The target is an HMA domain-containing protein from an unclassified member of the Gemmatimonadota.

Target sequence: MVTTLDIDGMRTVHCARAIFTSLAAVDGIAKAEVVVGRATLEHERPLDQAALAAAVEAAGYRLRATTTDRRQLSLLSDDAHP

Starting binder, a 94-residue minibinder: SILIRKAFRKIKEKIDEVEDPELKEILKEMLKLAIEMVENVPENSPSGLSAEEKAKEFLDDINVIINIYKKKGNIKKARFFAKQNIKLLKMEMN

Here is the predicted structure of the unmutated complex.
């Protein structure tokens, strides 16, 4: 499954790293990629939406929207491009 | 600051306890980069983050990864998140 987060308030790479670390602590996320304004999460089971919102807000930003696609399994790689 | 250095030494001890050699090496690199970034932060940074605030962020990052490895037993997730954190750290430095 792949979930996409739309995140308000991100302006720099520092913002992306802060959100990435906060999301890493959320149970069920196997891989994550964060760019300015968006996070993409790979997971095998449904994620707790309150935990996702809490993680983004704990990093200091606002979760605007989530979209989950149950058919996408290999969106992220270990050698993710910059 | 003496407090920042003491905190980094404590986290280094936690990293040394990591049994997976690949993860241990990645975490050592994270700590090295984090120390370099904290030492290069101007006191009047326009970003609004002090050296202590930056240090806390880096320590939190490393602790999250160690917890994934040690408490949840997910070595693949710990390695992935540590590698990605280093990539983002290097982008932030340059």
């Amino acid at each position: 499954m792949v979930t996409t987060l739309d995140i308000d308030g991100m302006r720099t790479v520092h913002c992306a790293r802060a959100i990435f670390t906060s999301l890493a602590a959320v149970d069920g996320i196997a891989k994550a990629e964060v760019v300015v304004g968006r996070a993409t999460l790979e997971h095998e089971r449904p994620l707790d939406q309150a935990a996702l919102a809490a993680a983004v807000e704990a990093a200091g930003y606002r979760l605007r929207a989530t979209t989950t696609d149950r058919r996408q399994l290999s969106l992220l790689s270990d050698d993710a491009h910059p | 600051s003496i407090l920042i250095r003491k905190a980094f030494r404590k986290i280094k001890e936690k990293i040394d306890e990591v049994e997976d050699p690949e993860l241990k090496e990645i975490l050592k690199e994270m700590l090295k980069l984090a120390i370099e970034m904290v030492e290069n932060v101007p006191e009047n940074s326009p970003s609004g983050l002090s050296a202590e605030e930056k240090a806390k962020e880096f320590l939190d990052d490393i602790n999250v990864i160690i917890n994934i490895y040690k408490k949840k037993g997910n070595i693949k997730k710990a390695r992935f998140f540590a590698k990605q954190n280093i990539k983002l750290l290097k982008m932030e430095m340059n």

The structures here are models, and each effect on binding is a computed judgment, drawn from how a structure prediction model rated the interface, not a measurement.

## Candidate 1: N85Y

The first replacement was made in the binder's helix 4. N85 lay against the target's R17 and hydrogen-bonded to the target's T21, both on one target helix. Tyrosine is larger and aromatic, but keeps a polar hydroxyl.

Carrying N85Y, the binder was predicted to bind far better than the starting design, and it became the running best. Y85 packed on R17, F20 and T21 and hydrogen-bonded to R17, in place of the old bond to T21. The larger aromatic ring probably helped by covering more of the target helix.

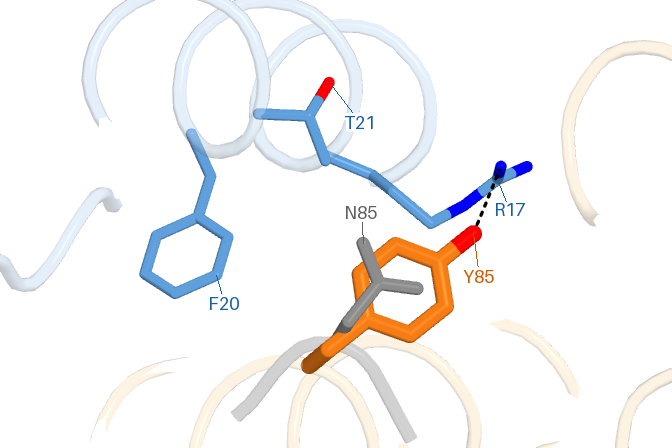
N85Y beside the target's R17, F20 and T21, with the old side chain in gray, the new one in orange and the target's residues in blue. Only one of the repeated predictions is pictured each time, with dashes for its possible hydrogen bonds; some don't hold up in repeat predictions, and the text doesn't count them.

## Candidate 2: F58R

F58, in the binder's helix 3, packed its aromatic ring on the target's R17. The replacement put a positively charged arginine there.

The F58R variant was set against the running best, and its predicted binding was found to be far inferior. It was not carried forward. R58 sat close to R17, a residue of the same charge, and the neighboring E57 lost its salt bridge with R17 and its contact with H14. Repulsion between the two arginines is the likely reason.

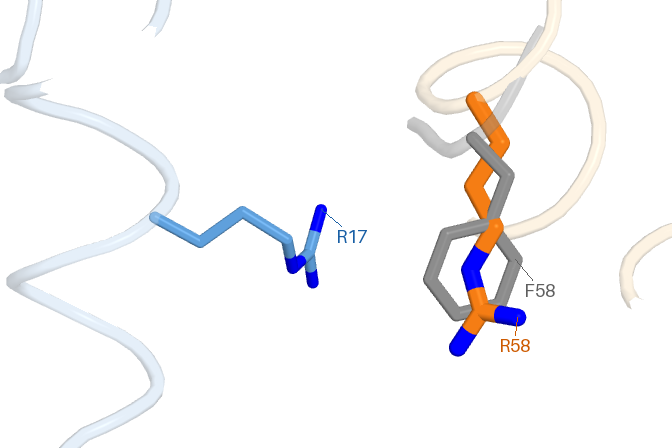
F58R beside the target's R17.

## Candidate 3: L88K

L88, in helix 4 of the binder, packed on the target's A16, R17 and F20. Lysine exchanged a purely nonpolar side chain for a long, positively charged one.

With L88K engineered in, the target was expected to find the binder an essentially unchanged partner, so the running best stayed as it was. K88 kept its contact with R17 and F20, formed a salt bridge with the target's E33 and hydrogen-bonded to the backbone of V34. Contact with A16 was lost, as were E57's with H14, F58's with R17 and M91's with V13. The new polar bonds may simply have offset the lost packing.

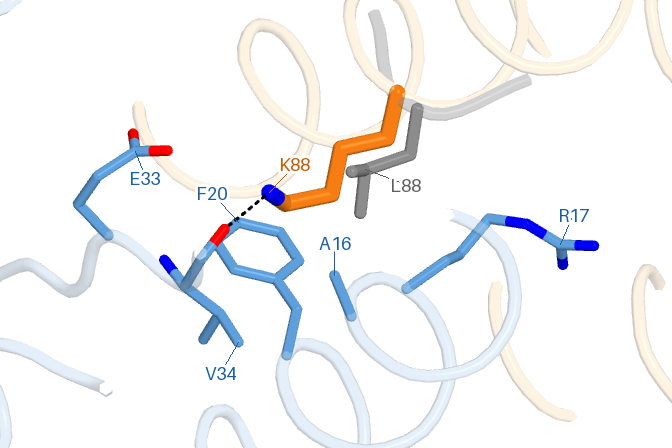
L88K beside the target's A16, R17, F20, E33 and V34.

## Candidate 4: F81N

F81, in the binder's helix 4, packed on F20 and A24 of a target helix and on K31 and A32 of a target strand. Asparagine is smaller, polar and not aromatic.

The F81N variant was one to drop: it was predicted to bind the target far worse. The running best was kept. The model could not place N81 reliably, so its new contacts are unknown. The loss does fit the removal of a large nonpolar ring from a largely nonpolar patch.

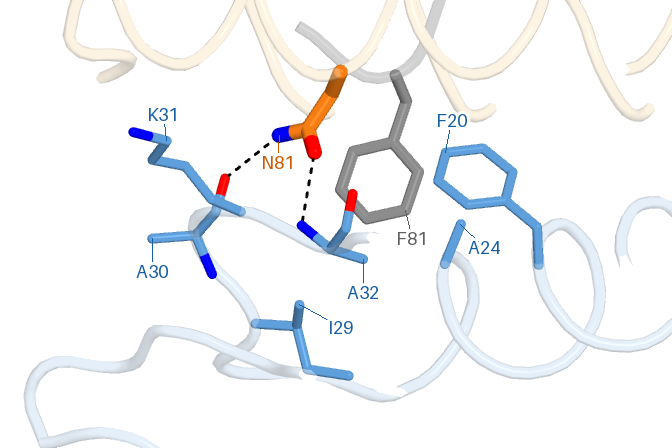
F81N beside the target's F20, A24, I29, A30, K31 and A32.

## Candidate 5: D61E

D61, in helix 3 of the binder, formed a salt bridge with the target's R17, and both packed on and hydrogen-bonded to T21. Glutamate has the same negative charge on a slightly longer side chain.

D61E was marked as probably a better binder, by a clear margin, and became the running best. E61 kept the salt bridge with R17 and packed on both R17 and T21, though the hydrogen bond to T21 was gone. Nearby, I68 lost its contact with A24, and Y85 its hydrogen bond to R17. The extra length may have let the side chain cover R17 while keeping its charge there.

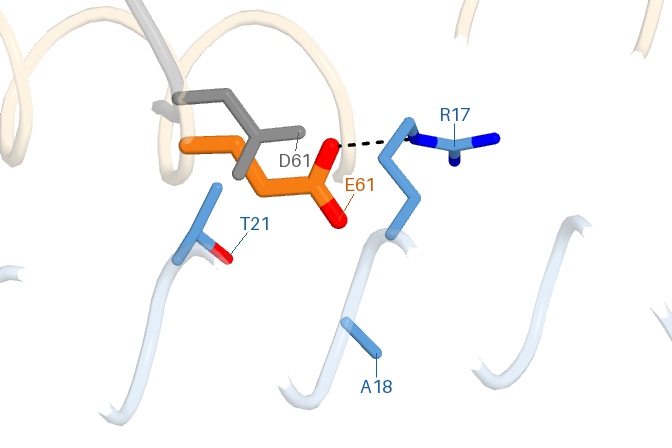
D61E beside the target's R17, A18 and T21.

## Candidate 6: Q84E/L89F

Two helix 4 residues changed together. Q84 packed on the target's F20, while L89 only grazed R17. The replacements gave position 84 a negative charge and position 89 an aromatic ring.

Carrying Q84E/L89F, the binder was predicted to bind about as well as the running best, which was retained. E84 still packed on F20 but now sat near E33, a target residue of like charge. F89 packed on R17. An unfavorable charge may have cancelled a gain in packing, but the pair was not separated.

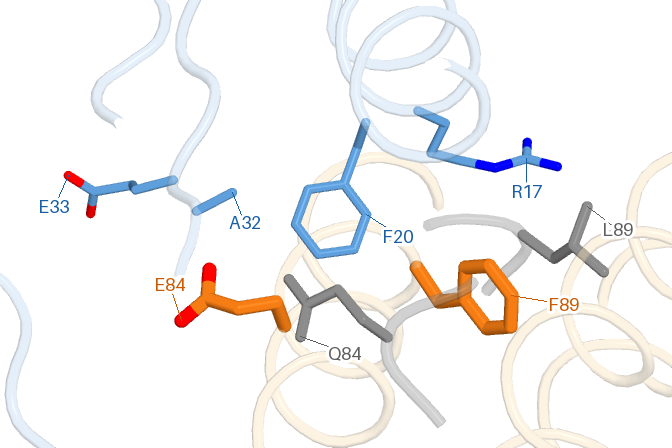
Q84E/L89F beside the target's R17, F20, A32 and E33.

## Candidate 7: Y85L

This candidate returned to Y85, which packed on the target's R17, F20 and T21. Leucine is nonpolar like the ring, but smaller, and has no hydroxyl.

The Y85L variant was compared with the running best, and its predicted binding was judged far inferior. It was set aside. L85 touched only F20, though V64 gained contact with T21 and I68 with A24. The smaller side chain probably covered too little of the target helix.

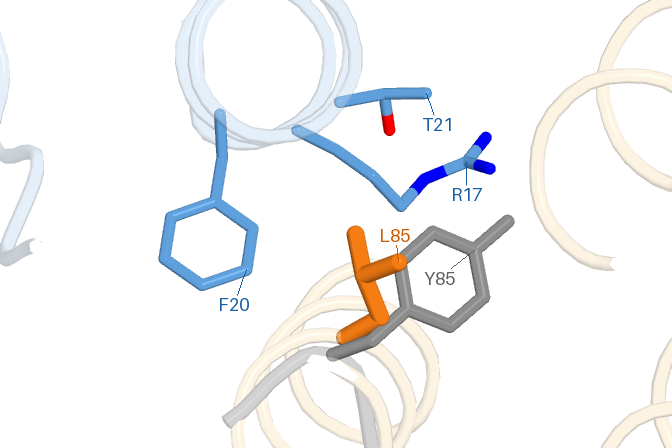
Y85L beside the target's R17, F20 and T21.

## Candidate 8: Y85I/L89I

Here Y85, with its contacts to R17, F20 and T21, became isoleucine, and so did L89, which barely reached R17.

With Y85I/L89I engineered in, the target was expected to find the binder a looser partner, and the running best stood. I85 kept R17 and F20 but lost T21. I89 packed on R17, and I68 on A24. The loss of the aromatic, polar tyrosine is a plausible cause, although the paired change at 89 prevents a firm assignment.

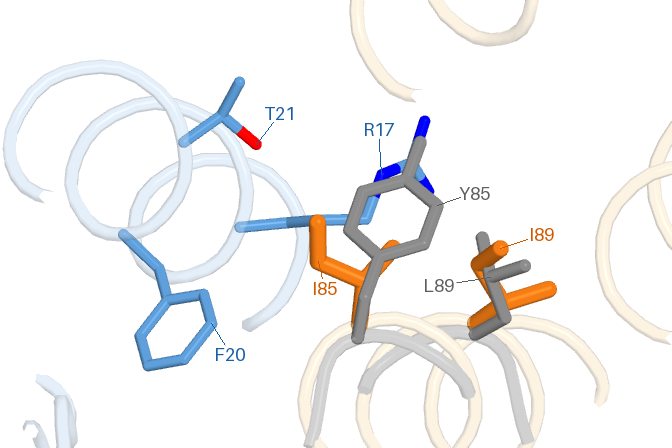
Y85I/L89I beside the target's R17, F20 and T21.

## Candidate 9: E36K/Q84R

E36, in the binder's helix 2, had no steady contact with the target. Q84 packed on F20. Both replacements introduced a positive charge.

The E36K/Q84R variant was a keeper, predicted to bind the target better, and became the running best. K36 still made no steady contact. R84 stayed packed on F20, formed a salt bridge with the target's E33 and hydrogen-bonded to the backbone of S77. Opposite charges at 84 and E33 offer a likely reason, but this candidate alone could not divide the credit.

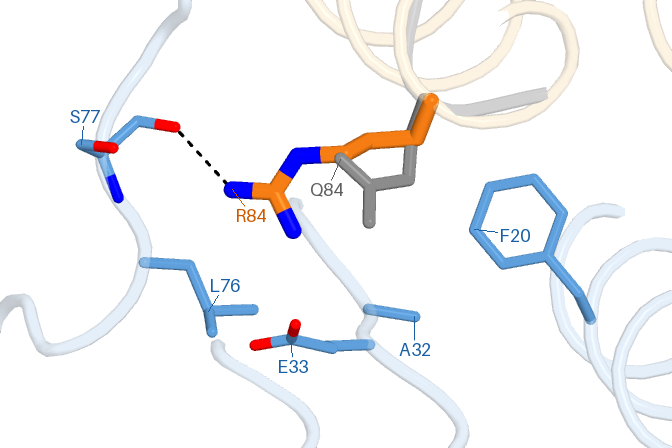
Q84R beside the target's F20, A32, E33, L76 and S77, with the old binder laid onto the new pose.

## Candidate 10: R84Q

This replacement restored glutamine at position 84 while leaving K36 in place. R84 was making the contacts with F20, E33 and S77 just described.

R84Q was marked as probably a much worse binder, and the running best was unchanged. Q84 kept only its packing on F20. Y85 gained a hydrogen bond to T21, but E61 lost its packing on R17 and T21, and K77 a hydrogen bond to the backbone of A24. Since only position 84 changed, the result suggests that arginine's charge and reach mattered there.

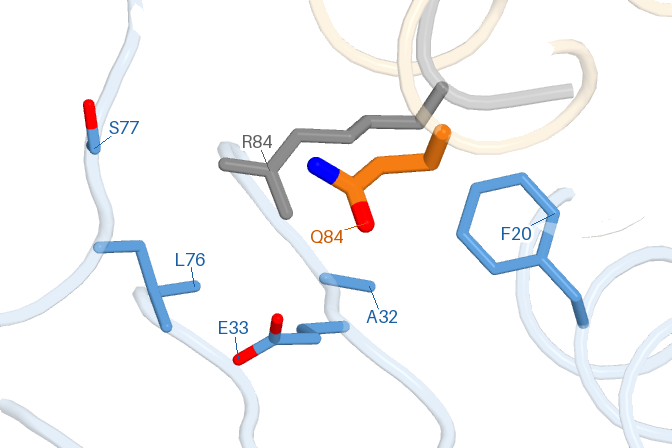
R84Q beside the target's F20, A32, E33, L76 and S77.

## Candidate 11: K76E/R84T

K76, near the start of helix 4, had no steady target contact. R84 packed on F20, paired with E33 and bonded to the backbone of S77. The replacements reversed the charge at 76 and put a short, uncharged threonine at 84.

Carrying K76E/R84T, the binder was predicted to bind far worse than the running best, which was kept. E76 made no steady contact, and T84 only packed on F20. Y85 gained hydrogen bonds to T21, with no evident benefit. Losing the charge at 84 is the likelier cause, but a part for K76E cannot be excluded.

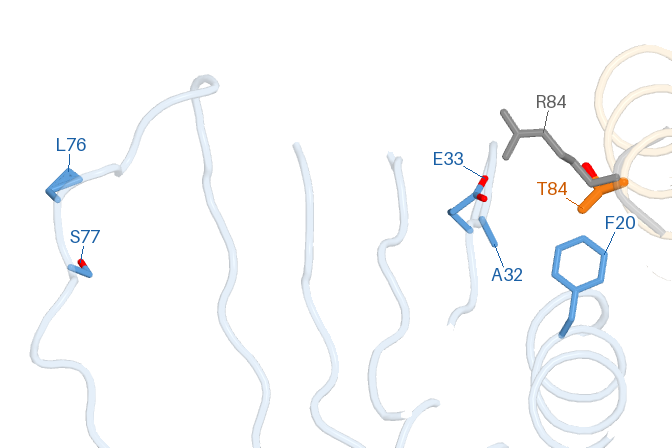
R84T beside the target's F20, A32, E33, L76 and S77.

## Candidate 12: Y85F

Phenylalanine made a narrow test of Y85, which packed on R17, F20 and T21. It keeps the aromatic ring and removes only the hydroxyl.

The Y85F variant was set beside the running best, and its predicted binding was found to be far inferior. It went no further. F85 packed on the same three residues, and I68 and L89 even gained contacts, with A24 and R17. The listed contacts therefore do not explain the loss. The missing polar group is the natural suspect.

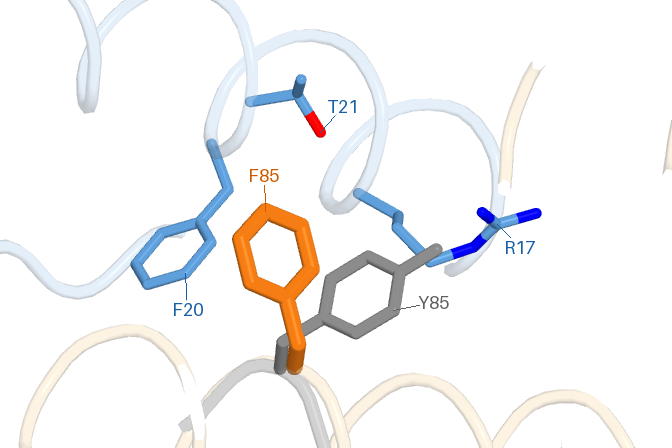
Y85F beside the target's R17, F20 and T21.

## Candidate 13: E61S/Y85P

Two contact residues changed at once. E61 formed a salt bridge with R17 and packed on R17 and T21, and Y85 packed on R17, F20 and T21. Serine is small and uncharged; proline has neither an aromatic ring nor a hydroxyl.

With E61S/Y85P engineered in, the target was expected to find the binder a much looser partner. The running best remained. S61 hydrogen-bonded to and packed on T21, while P85 touched only F20. Both positions lost their hold on R17, a likely reason, but the two effects could not be told apart here.

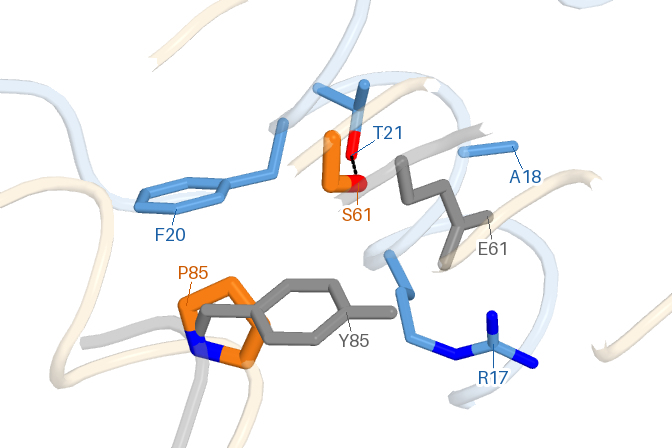
E61S/Y85P beside the target's R17, A18, F20 and T21.

## Candidate 14: E61S

This candidate made the serine replacement alone, with Y85 intact. E61's contacts were the salt bridge with R17 and the packing on R17 and T21.

The E61S variant was another to drop, predicted to bind the target far worse, and the running best was kept. S61 hydrogen-bonded to T21 but no longer touched R17. V64 and I68 gained contact with A24, which evidently did not compensate. The lost negative charge opposite R17 is the probable reason.

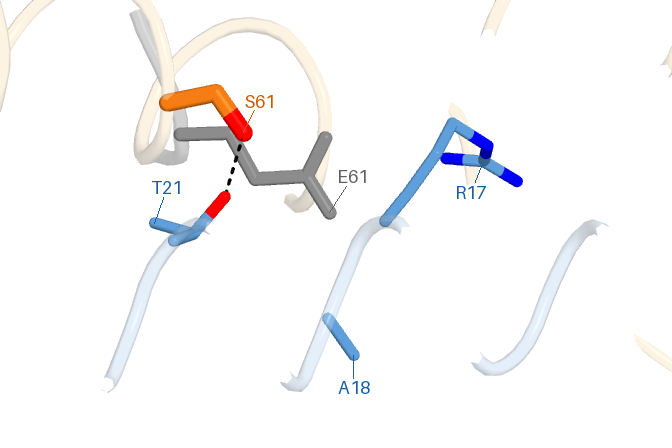
E61S beside the target's R17, A18 and T21.

## Candidate 15: E57L/L88I

E57, in helix 3, hydrogen-bonded to and packed on the target's H14 and formed a salt bridge with R17. L88, in helix 4, packed on R17 and F20. The first replacement removed a charge; the second only changed the shape of a nonpolar side chain.

E57L/L88I was marked as probably a worse binder, and the running best stood. L57 made no steady contact, whereas I88 kept both of L88's. R84 also lost its salt bridge with E33. The missing charge at 57 is the likelier cause, though the pair was never split.

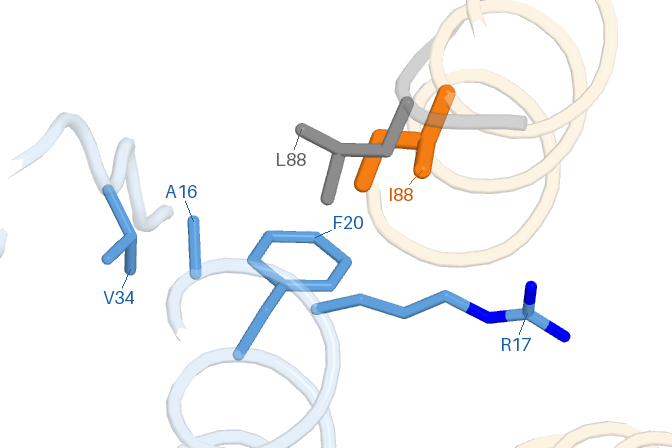
L88I beside the target's A16, R17, F20 and V34.

## Candidate 16: K72G/F80V

K72, in helix 3, formed a salt bridge with the target's D27. F80, in helix 4, packed on K31 and A32. Glycine removed the charged side chain, and valine replaced an aromatic ring with a smaller nonpolar group.

Carrying K72G/F80V, the binder was predicted to bind worse than the running best, and it was not adopted. G72 made no steady contact and V80 kept only K31. R84 lost its salt bridge with E33 and its bond to the backbone of S77. Lost charge and lost size may both have contributed, in unknown shares.

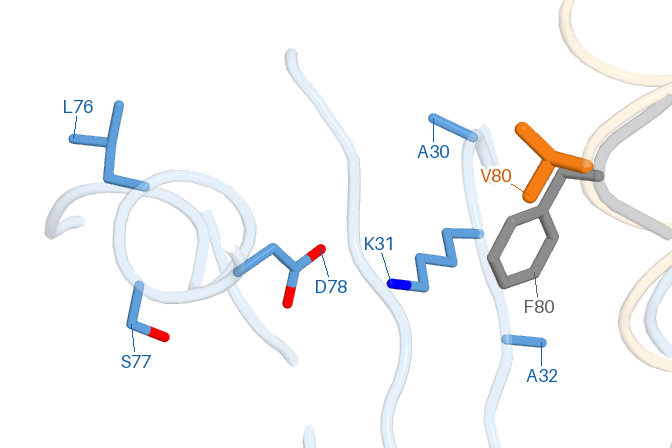
F80V beside the target's A30, K31, A32, L76, S77 and D78.

## Candidate 17: K54Y/I75V

Neither K54, in helix 3, nor I75, in helix 4, had a steady contact with the target. The replacements put an aromatic residue at 54 and a slightly smaller nonpolar one at 75.

The K54Y/I75V variant was set against the running best, and its predicted binding was found to be superior. It became the running best. Y54 only brushed H14 and R17, V75 made no steady contact, and E92 gained packing on H14. These small changes do not clearly explain the gain, and neither replacement can claim it.

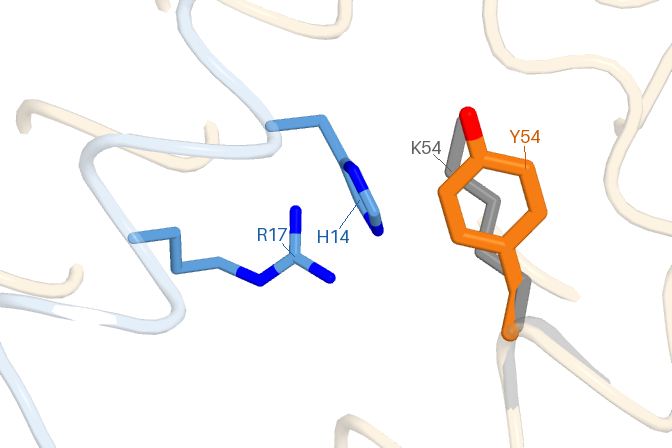
K54Y beside the target's H14 and R17.

## The best design

The overall best was this last candidate, which carried K54Y, I75V, E36K, D61E, Q84R and N85Y. It was predicted to bind far better than the starting design.

Final binder: SILIRKAFRKIKEKIDEVEDPELKEILKEMLKLAIKMVENVPENSPSGLSAEEYAKEFLDEINVIINIYKKKGNVKKARFFAKRYIKLLKMEMN

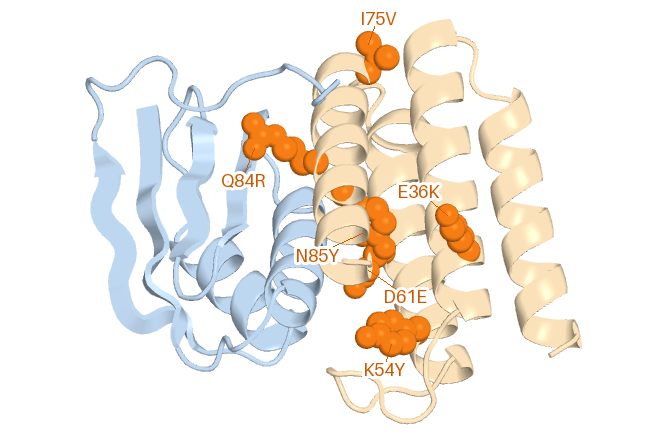
The whole final complex, with the target in pale blue, the binder in pale orange and the side chains that differ from the start as orange spheres.

## What this target wants from a binder

The predictions favor a binder that surrounds the target's R17 with negative charge and aromatic surface. Position 61 did best with glutamate: aspartate ranked lower, and serine much lower. E57 appears useful for the same reason, though it was replaced only alongside L88. At position 58, an aromatic side chain is favored over arginine, which brings like charge to R17.

Position 85 wants tyrosine. Asparagine, leucine and phenylalanine were all predicted to be much weaker, so neither polarity nor an aromatic ring alone seemed enough. Isoleucine and proline also fared worse, but in paired changes.

Position 84 wants arginine, which can pair with the target's E33. Glutamine alone cost a great deal; threonine did too, alongside a second change. Position 81 favors a large aromatic residue over asparagine against F20, A24, K31 and A32. Position 88 looks more tolerant, since lysine was about as good as leucine.

K72, facing D27, and F80, against K31 and A32, are best kept, although their separate value is untested. The gain from K54Y/I75V is likewise unassigned. Above all, the predictions advise against positive charge beside R17, loss of negative charge at 61, and trimming the side chains at 81, 84 and 85.